# A minibinder for a bacterial nuclear transport factor 2 family protein

The target was a nuclear transport factor 2 family protein from bacteria.

Target sequence: MKTTFTAKSVALITLFVFGCTHSTSITESEVIKAINNFFSALDVEKFDRNRVADLVTNDFRIYEMENDFTLEQFFEYVDSQSQGLSATSWELSNYTVSIDEHSAHVHYSNKGEFVMTDDKGNEKTLHIEWLESAYFVQENGVLKLKFLHSDDITKENSTDSE

Starting binder sequence: EFEFLLRRLFRREGYRVTIYEDGKYIIFRIEYRRKTPALSDDDKEFLEFFANLKKQRRPGAEVVIEFVEVEDE

Here is the predicted structure of the unmutated complex.
């Protein structure tokens, strides 16, 4: 008698598990949110290495200009270059998302704004633009950034090419 | 400091920037090709901002900016 009721309870739990797996499909909005969260976590005013590390895989790589960084190498580089930055922001646009069962890719335009302050308090605002490509894998139902590649937009590569 | 941003911004415009020290001199070596468009006024102001920052952080230093034409591929 107890065994029969336990078997029915197990079947009910099984139905909940199937419902949860149905809801774990990757969506375009989740991918776009994930890449925006990565850049938000890099904001100089809110930067936290642990918050960034939670968004990426253990084997994360970023290719940027002539560099191939692990996450830790990227943090060391950012620390060495960030003295005097008072504000940062990134505006991503023109997303193209490709979704597979357990992974996703997105490429997009990125406009960065960087406010620099010198030792005398003078400010200069910089605008840098990239074309970027990001690869995500799903780990335990959570999208993690595995690879990010950034290319600078040049005048020959933008819209003036003939 | 900020060398990454300078290098990235100028590379977008077709300029390769190297910054190094030689005695009291801080050298901004800026390589370009014959067909590279001229820097905008905003880019020149940015370069001057960086040059002034380097001088602020090393009193007594002299900043030298060298524009060097390099060979096409």
């Amino acid at each position: 008698m107890k065994t029969t009721f336990t078997a029915k309870s197990v079947a009910l739990i099984t139905l909940f598990v199937f419902g949860c797996t149905h809801s774990t499909s990757i969506t375009e909005s989740e991918v776009i949110k994930a890449i925006n969260n990565f850049f938000s976590a890099l904001d100089v005013e809110k930067f936290d290495r642990n918050r960034v590390a939670d968004l990426v895989t253990n084997d994360f790589r970023i290719y940027e200009m002539e560099n191939d960084f692990t996450l830790e190498q990227f943090f060391e580089y950012v620390d060495s270059q960030s003295q005097g930055l008072s504000a940062t922001s990134w505006e991503l646009s023109n997303y193209t998302v490709s979704i597979d069962e357990h992974s996703a890719h997105v490429h997009y335009s990125n406009k960065g704004e960087f406010v620099m302050t010198d030792d005398k308090g003078n400010e200069k605002t910089l605008h840098i633009e990239w074309l970027e490509s990001a690869y995500f894998v799903q780990e335990n139902g959570v999208l993690k950034l595995k690879f990010l590649h950034s290319d600078d937009i040049t005048k020959e590569n933008s819209t003036d090419s003939e | 400091e900020f060398e990454f941003l300078l290098r990235r911004l100028f590379r977008r415009e077709g300029y390769r920037v190297t910054i190094y020290e030689d005695g009291k001199y801080i050298i901004f070596r800026i390589e370009y090709r014959r067909k590279t468009p001229a820097l905008s006024d905003d880019d020149k102001e940015f370069l001057e901002f960086f040059a002034n920052l380097k001088k602020q952080r090393r009193p007594g230093a002299e900043v030298v900016i060298e524009f060097v034409e390099v060979e096409d591929e």

Every structure and binding effect here is a computed estimate that would need to be confirmed by experiment.

## The N-terminal loop and the second helix

Let's begin with what F2P did to this binder: it raised the predicted affinity. In the binder's opening loop, phenylalanine had rested against target Q83, G84, L85 and M116. Proline kept only L85 and M116, but binder F4 now reached target F114, and binder L5 reached target M116. The rigid ring may have helped seat the first helix on this hydrophobic patch. P2 stayed, and this became the best design so far.

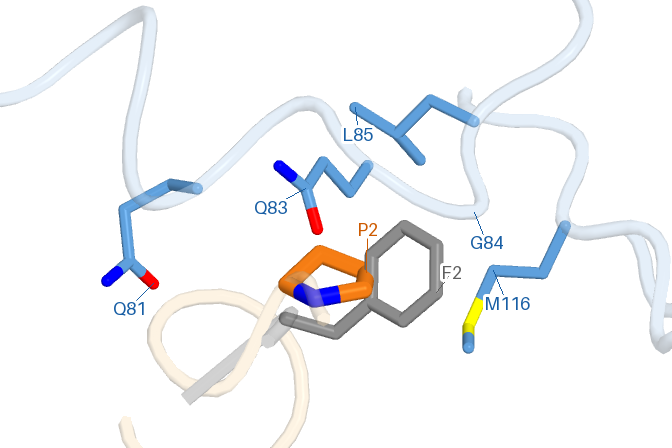
F2P, with the old side chain in gray, the new one in orange, and target residues including Q83, G84, L85 and M116 in blue. The close-ups each come from a single predicted structure, whose polar contacts are dashed; the text goes by what most predictions agree on, which may be fewer bonds.

What R7K and L53M together did to predicted binding was strengthen it. Position 7, in the first helix, went from grazing the target to having no steady contact. In the second helix, leucine 53 had touched target D118, and the longer, flexible methionine also reached G84 and M116. That reach is a plausible reason, though neither change was tested alone. We kept both.

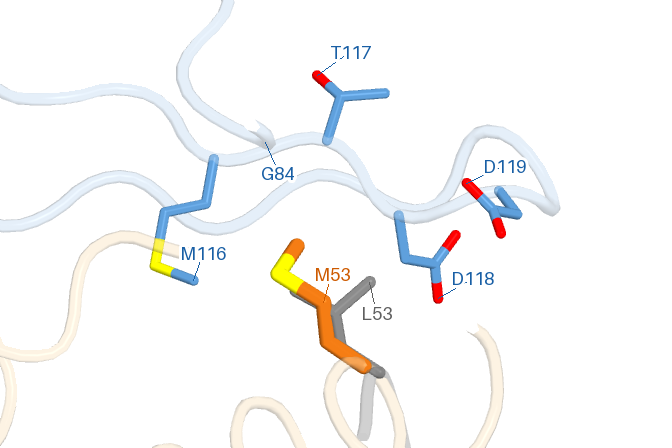
L53M beside target G84, M116 and D118.

The variant with E3G and Q56L was predicted to engage the target far less strongly than the best design so far. Glycine 3 lost the backbone hydrogen bond to target Q81. Leucine 56, in the second helix, could lie against target D118 and K120, but could not replace glutamine's hydrogen bonds to D118 and the D119 backbone. Either loss could have mattered, and the pair was dropped.

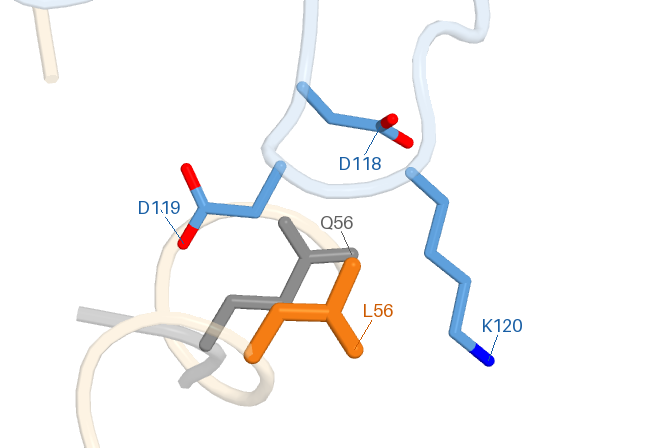
Q56L beside target D118, D119 and K120.

## Along the first helix

Given R8A, the binder was expected to hold the target more strongly. That may surprise you, because arginine had formed salt bridges with target E64 and D152 and lain against M65, I128 and W130. Alanine kept just M65 and I128. But look at the other arginines: binder R11 now paired with target D152, and binder R16 with target E66. Removing a bulky charge perhaps let them settle into better positions. A8 was carried forward.

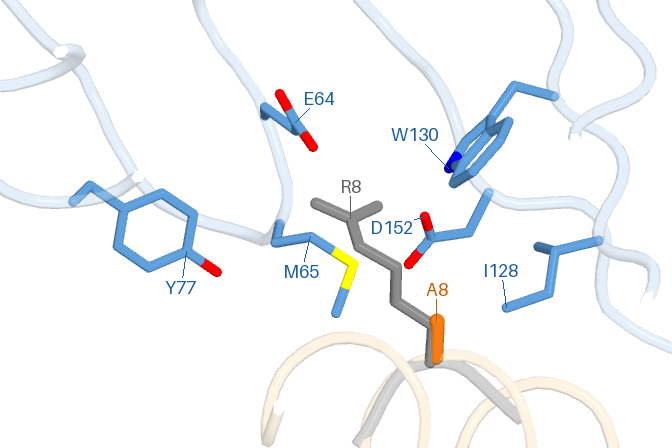
R8A among target E64, M65, I128, W130 and D152.

Our model suggested that L5P severely hindered recognition of the target. Leucine had sat against target F114, M116 and L126, and proline lost L126. The backbone hydrogen bonds from binder E1, E3 and F4 to target Q83 and Q81 vanished too. Proline has no backbone NH to donate, and inside the helix it probably distorted the start of the chain. L5 stayed.

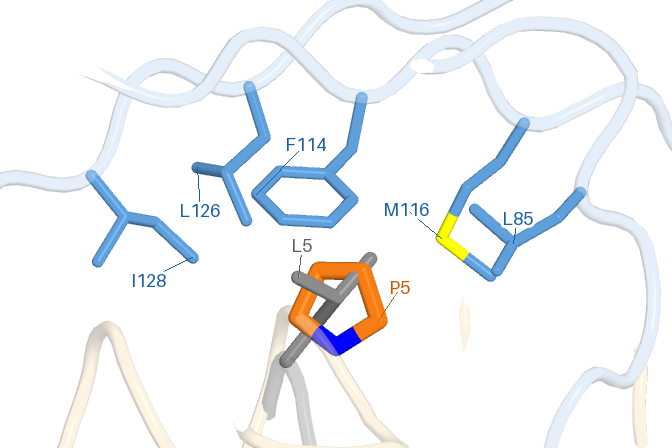
L5P beside target F114, M116 and L126.

With L5V engineered in, the target was predicted to find the binder an essentially unchanged partner. Valine kept leucine's contacts with target F114, M116 and L126 and added I128. So a smaller hydrophobic side chain seemed adequate, provided it spared the backbone. With nothing gained, we kept leucine.

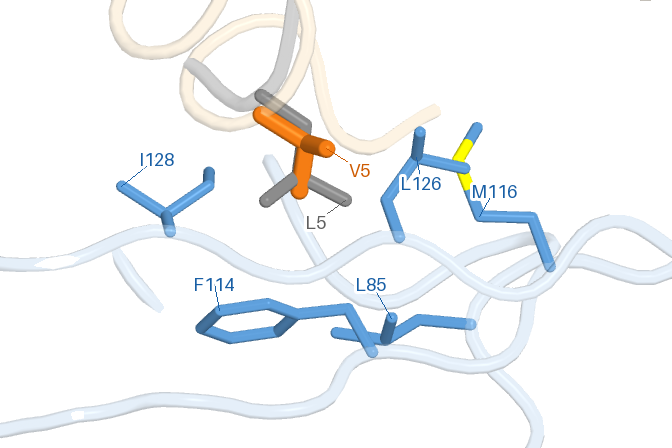
L5V beside target F114, M116, L126 and I128.

## Around target M116 and the neighboring surface

Here's what F49L did: it sharply lowered the predicted affinity. From the second helix, phenylalanine had spread across target M116, N122, E123 and K124. Leucine touched only M116 and D118, and binder F50 lost target M116 as well. A broad, flat ring apparently covered this surface in a way leucine could not, so F49 stayed.

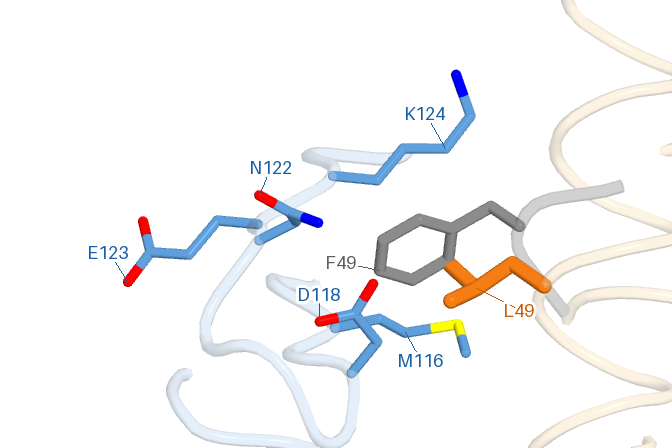
F49L beside target M116, D118, N122, E123 and K124.

What P2S and M53H did to modelled binding was weaken it greatly. Serine 2 kept target M116 and added L85 and hydrogen bonds to the Q81 and Q83 backbone, while binder E1 lost its bond to Q83. Histidine 53, stiffer and more polar than methionine, held target D118 but gave up G84 and M116. We couldn't separate the effects, and neither change was kept.

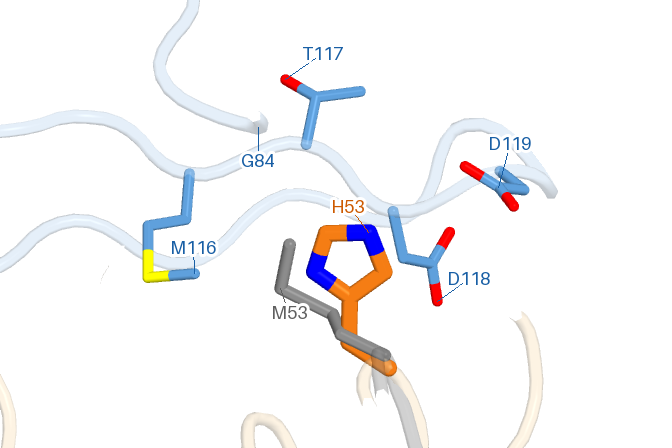
M53H beside target G84, M116 and D118.

The design carrying E1Y and F49R was computed to engage the target much more weakly than the best design so far. Tyrosine 1 preserved the backbone bond to target Q83 and added contact with M116. Arginine 49 made a salt bridge with target D118 but abandoned all of phenylalanine's packing. That echoed F49L, suggesting the missing ring was the trouble, although tyrosine may have contributed. Both were set aside.

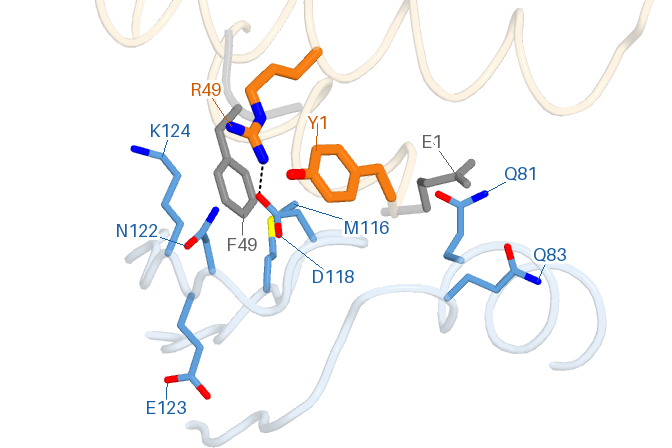
E1Y and F49R with target Q83, M116, D118, N122 and K124.

With P2K and R12W, the binder was expected to bind far less strongly. Before, proline 2 had touched target M116, and R12, in the first helix, had made a backbone hydrogen bond with target K155. Afterward, the binder could not be placed reliably, so there were no trustworthy contacts to explain the result. Neither change went forward.

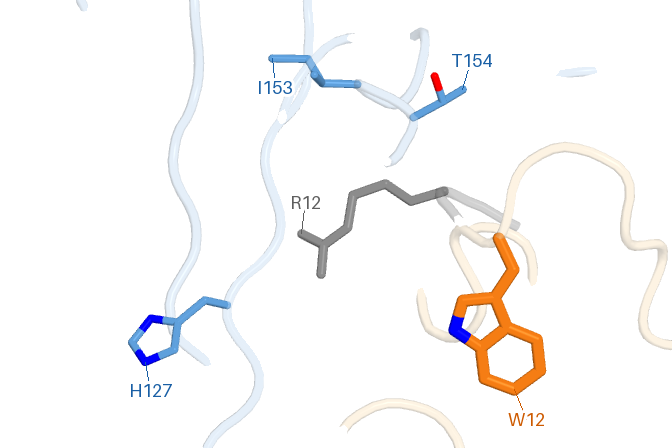
R12W near target H127, I153 and T154.

## Beside target Q81 and Q83

Our model suggested that E3D and R16Q had little effect on recognition. Aspartate 3 kept the backbone hydrogen bond to target Q81. Glutamine 16, on the binder's first strand, gave up arginine's salt bridge with target E66, which therefore looked dispensable, at least in this pairing. The best design so far stood.

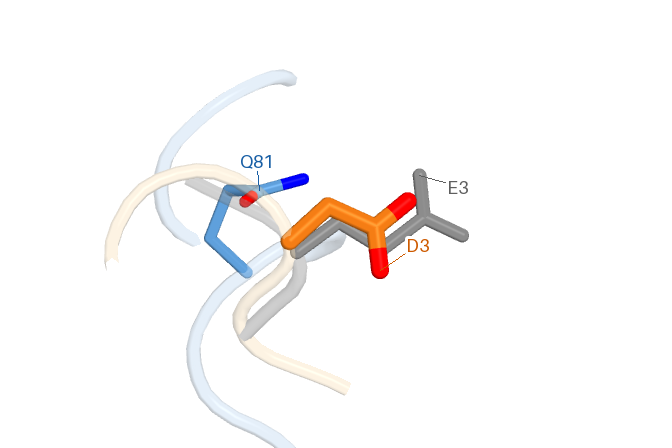
E3D beside target Q81.

With E1V built in, the target was predicted to find the binder about as tight a partner as before. Valine made the same backbone hydrogen bond to target Q83 as glutamate had. A main-chain bond needs no particular side chain, which probably explains the tolerance. E1 stayed.

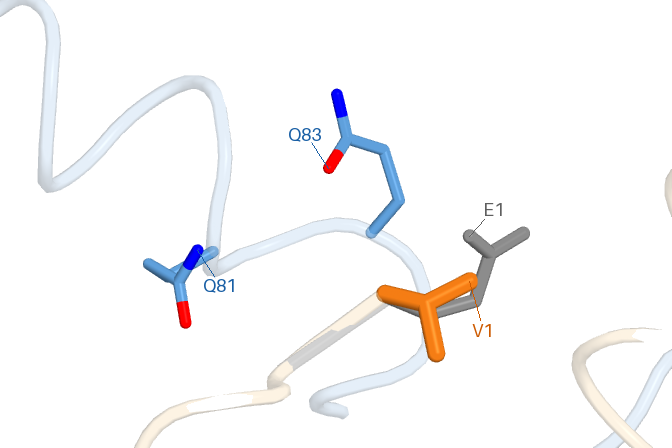
E1V beside target Q81 and Q83.

Here's what E1N and Q56N did: they lowered the predicted affinity. Asparagine 1 kept the backbone bond to target Q83 and added one to S80. Asparagine 56, a carbon shorter than glutamine, lost the hydrogen bonds to target D118 and D119 and merely brushed D119. Since position 1 had tolerated valine, the shortened reach at 56 was the likelier cause, though it wasn't isolated. We kept neither.

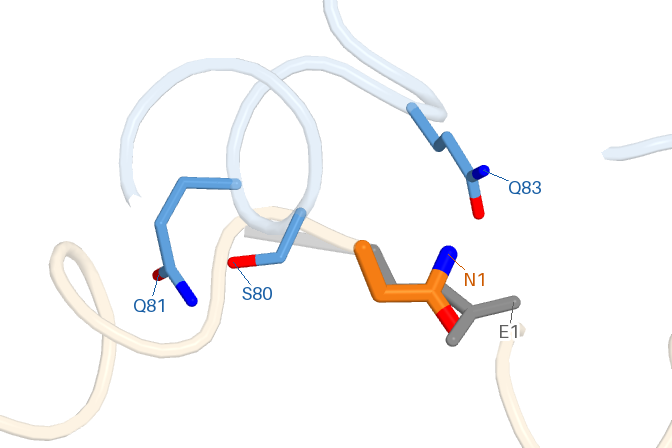
E1N beside target S80, Q81 and Q83.

What F4Q did to computed binding was weaken it. At the start of the first helix, glutamine kept the backbone bond and contact with target Q81, but exchanged F114 for Y77. Binder L5 also lost target M116. A polar amide was presumably a poor substitute for a ring at the edge of this hydrophobic patch, and F4 was retained.

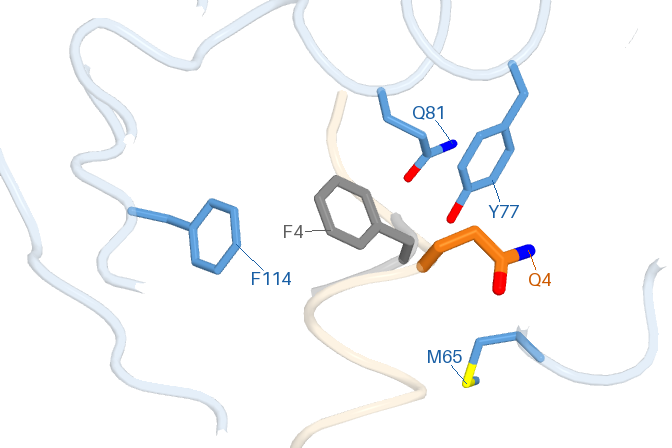
F4Q beside target Y77, Q81 and F114.

The E3W variant was predicted to engage the target less strongly than the best design so far. Tryptophan kept the backbone bond to target Q81 and even packed against that residue. Farther away, though, binder F46 lost target M116, and binder M53 lost target G84 and M116. The bulky ring may have shifted how the binder sat. It was not kept.

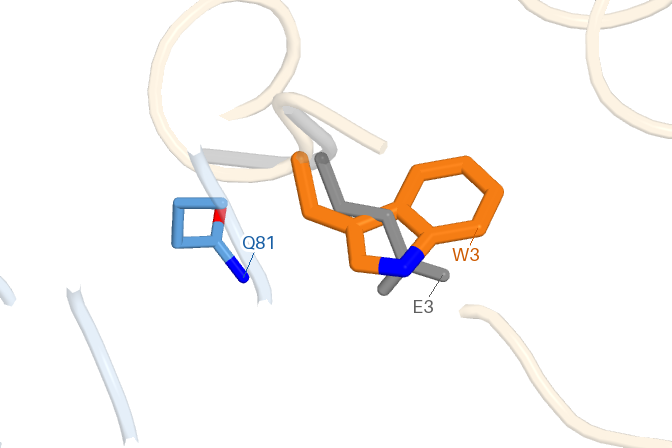
E3W beside target Q81.

## The charged edges

With E13K and F46N, the binder was expected to grip the target more strongly. Lysine 13, in the first helix, gave up glutamate's salt bridge with target K155. In the second helix, phenylalanine 46 had packed against target M116, K124 and L126, whereas asparagine hydrogen-bonded to K124. Meanwhile, binder F50 reached target L126, and binder R12 gained a hydrogen bond to the target E129 backbone and packed against D152. That rearrangement may have outweighed the losses, but we couldn't credit either change alone. Both entered the best design so far.

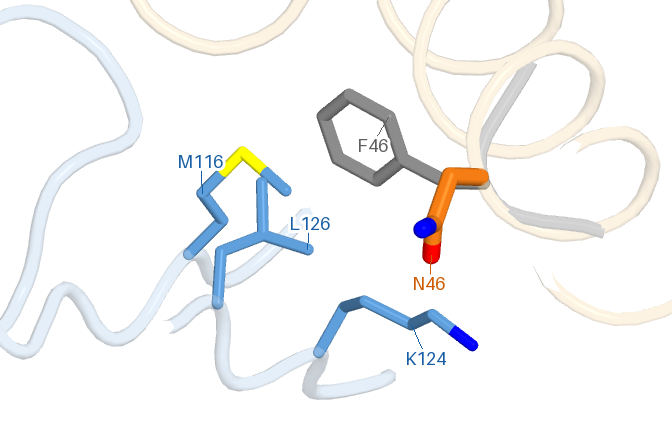
F46N beside target M116, K124 and L126.

Our model suggested that I19V and R57E left recognition about the same. Position 19, on the first strand, made no steady target contact either way. At the end of the second helix, glutamate 57 still touched target Q83, but lost arginine's hydrogen bond to it and its contact with D119. Those interactions seemed to add little here. Neither change was adopted.

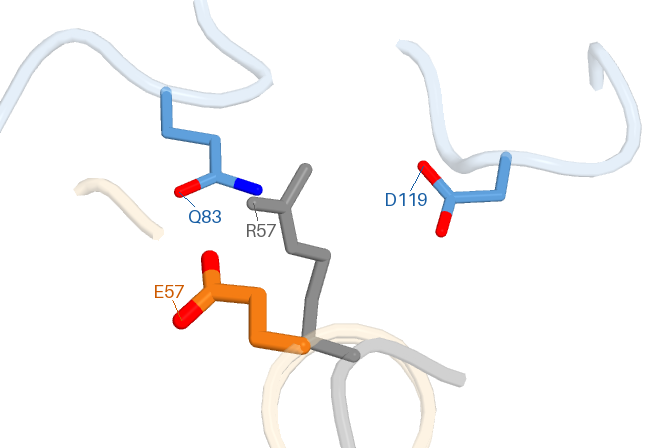
R57E beside target Q83 and D119.

With R12A and R57Q engineered in, the target was predicted to find the binder a looser partner. Alanine 12 lost the salt bridge with target D152 and the hydrogen bonds to the E129 and D152 backbone, making only a main-chain bond with K155. Glutamine 57 hardly reached target Q83. Because position 57 had tolerated even a charge reversal, losing R12 was the likelier cause. The pair was dropped.

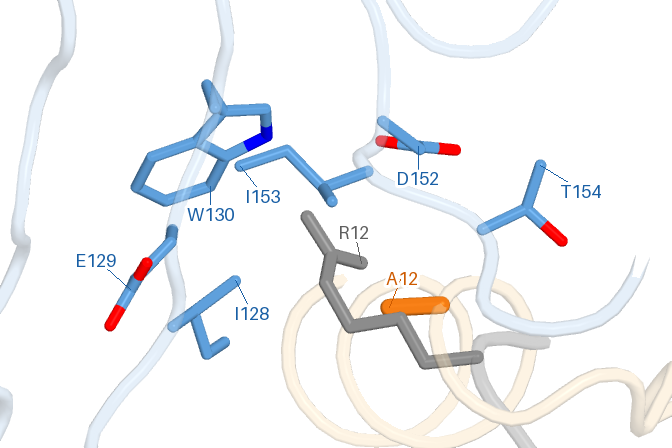
R12A beside target E129, D152 and T154.

## The interface as a whole

The best design overall carried F2P, R7K, R8A, E13K, F46N and L53M. It was predicted to bind far more strongly than the starting binder, with a confidently modelled interface.

Final binder sequence: EPEFLLKALFRRKGYRVTIYEDGKYIIFRIEYRRKTPALSDDDKENLEFFANMKKQRRPGAEVVIEFVEVEDE

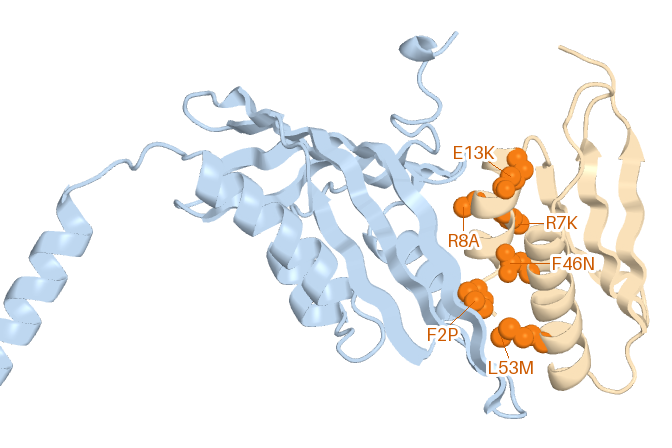
The final complex, with the target in pale blue, the binder in pale orange, and side chains that differ from the start as orange spheres.

So what did this target want? The predictions favored hydrophobic cover over target F114, M116, L126 and I128: an aromatic ring at binder position 4, leucine or valine at 5, and F50 alongside. They favored phenylalanine at 49, spanning target M116 to K124, proline in the loop at 2, and small alanine at 8. Binder positions 1, 3 and 4 held target Q83 and Q81 through backbone hydrogen bonds.

Around that core, the evidence came mostly from paired changes and was less certain. It pointed to flexible methionine at binder position 53, glutamine at 56 to reach target D118 and D119, and arginine at 12 to meet target D152, with binder R11 pairing with target E66 and D152. Asparagine at 46, facing target K124, was favored together with lysine at 13. Binder positions 1, 16, 19 and 57 appeared more forgiving.

The predictions argued against proline at binder position 5, tryptophan at 3, polar glutamine at 4, losing the ring at 49 and, more tentatively, removing the hydrogen-bonding reach of 12 or 56. Nor did they reward contacts for their own sake: some favored changes gave up salt bridges while neighboring residues found new partners.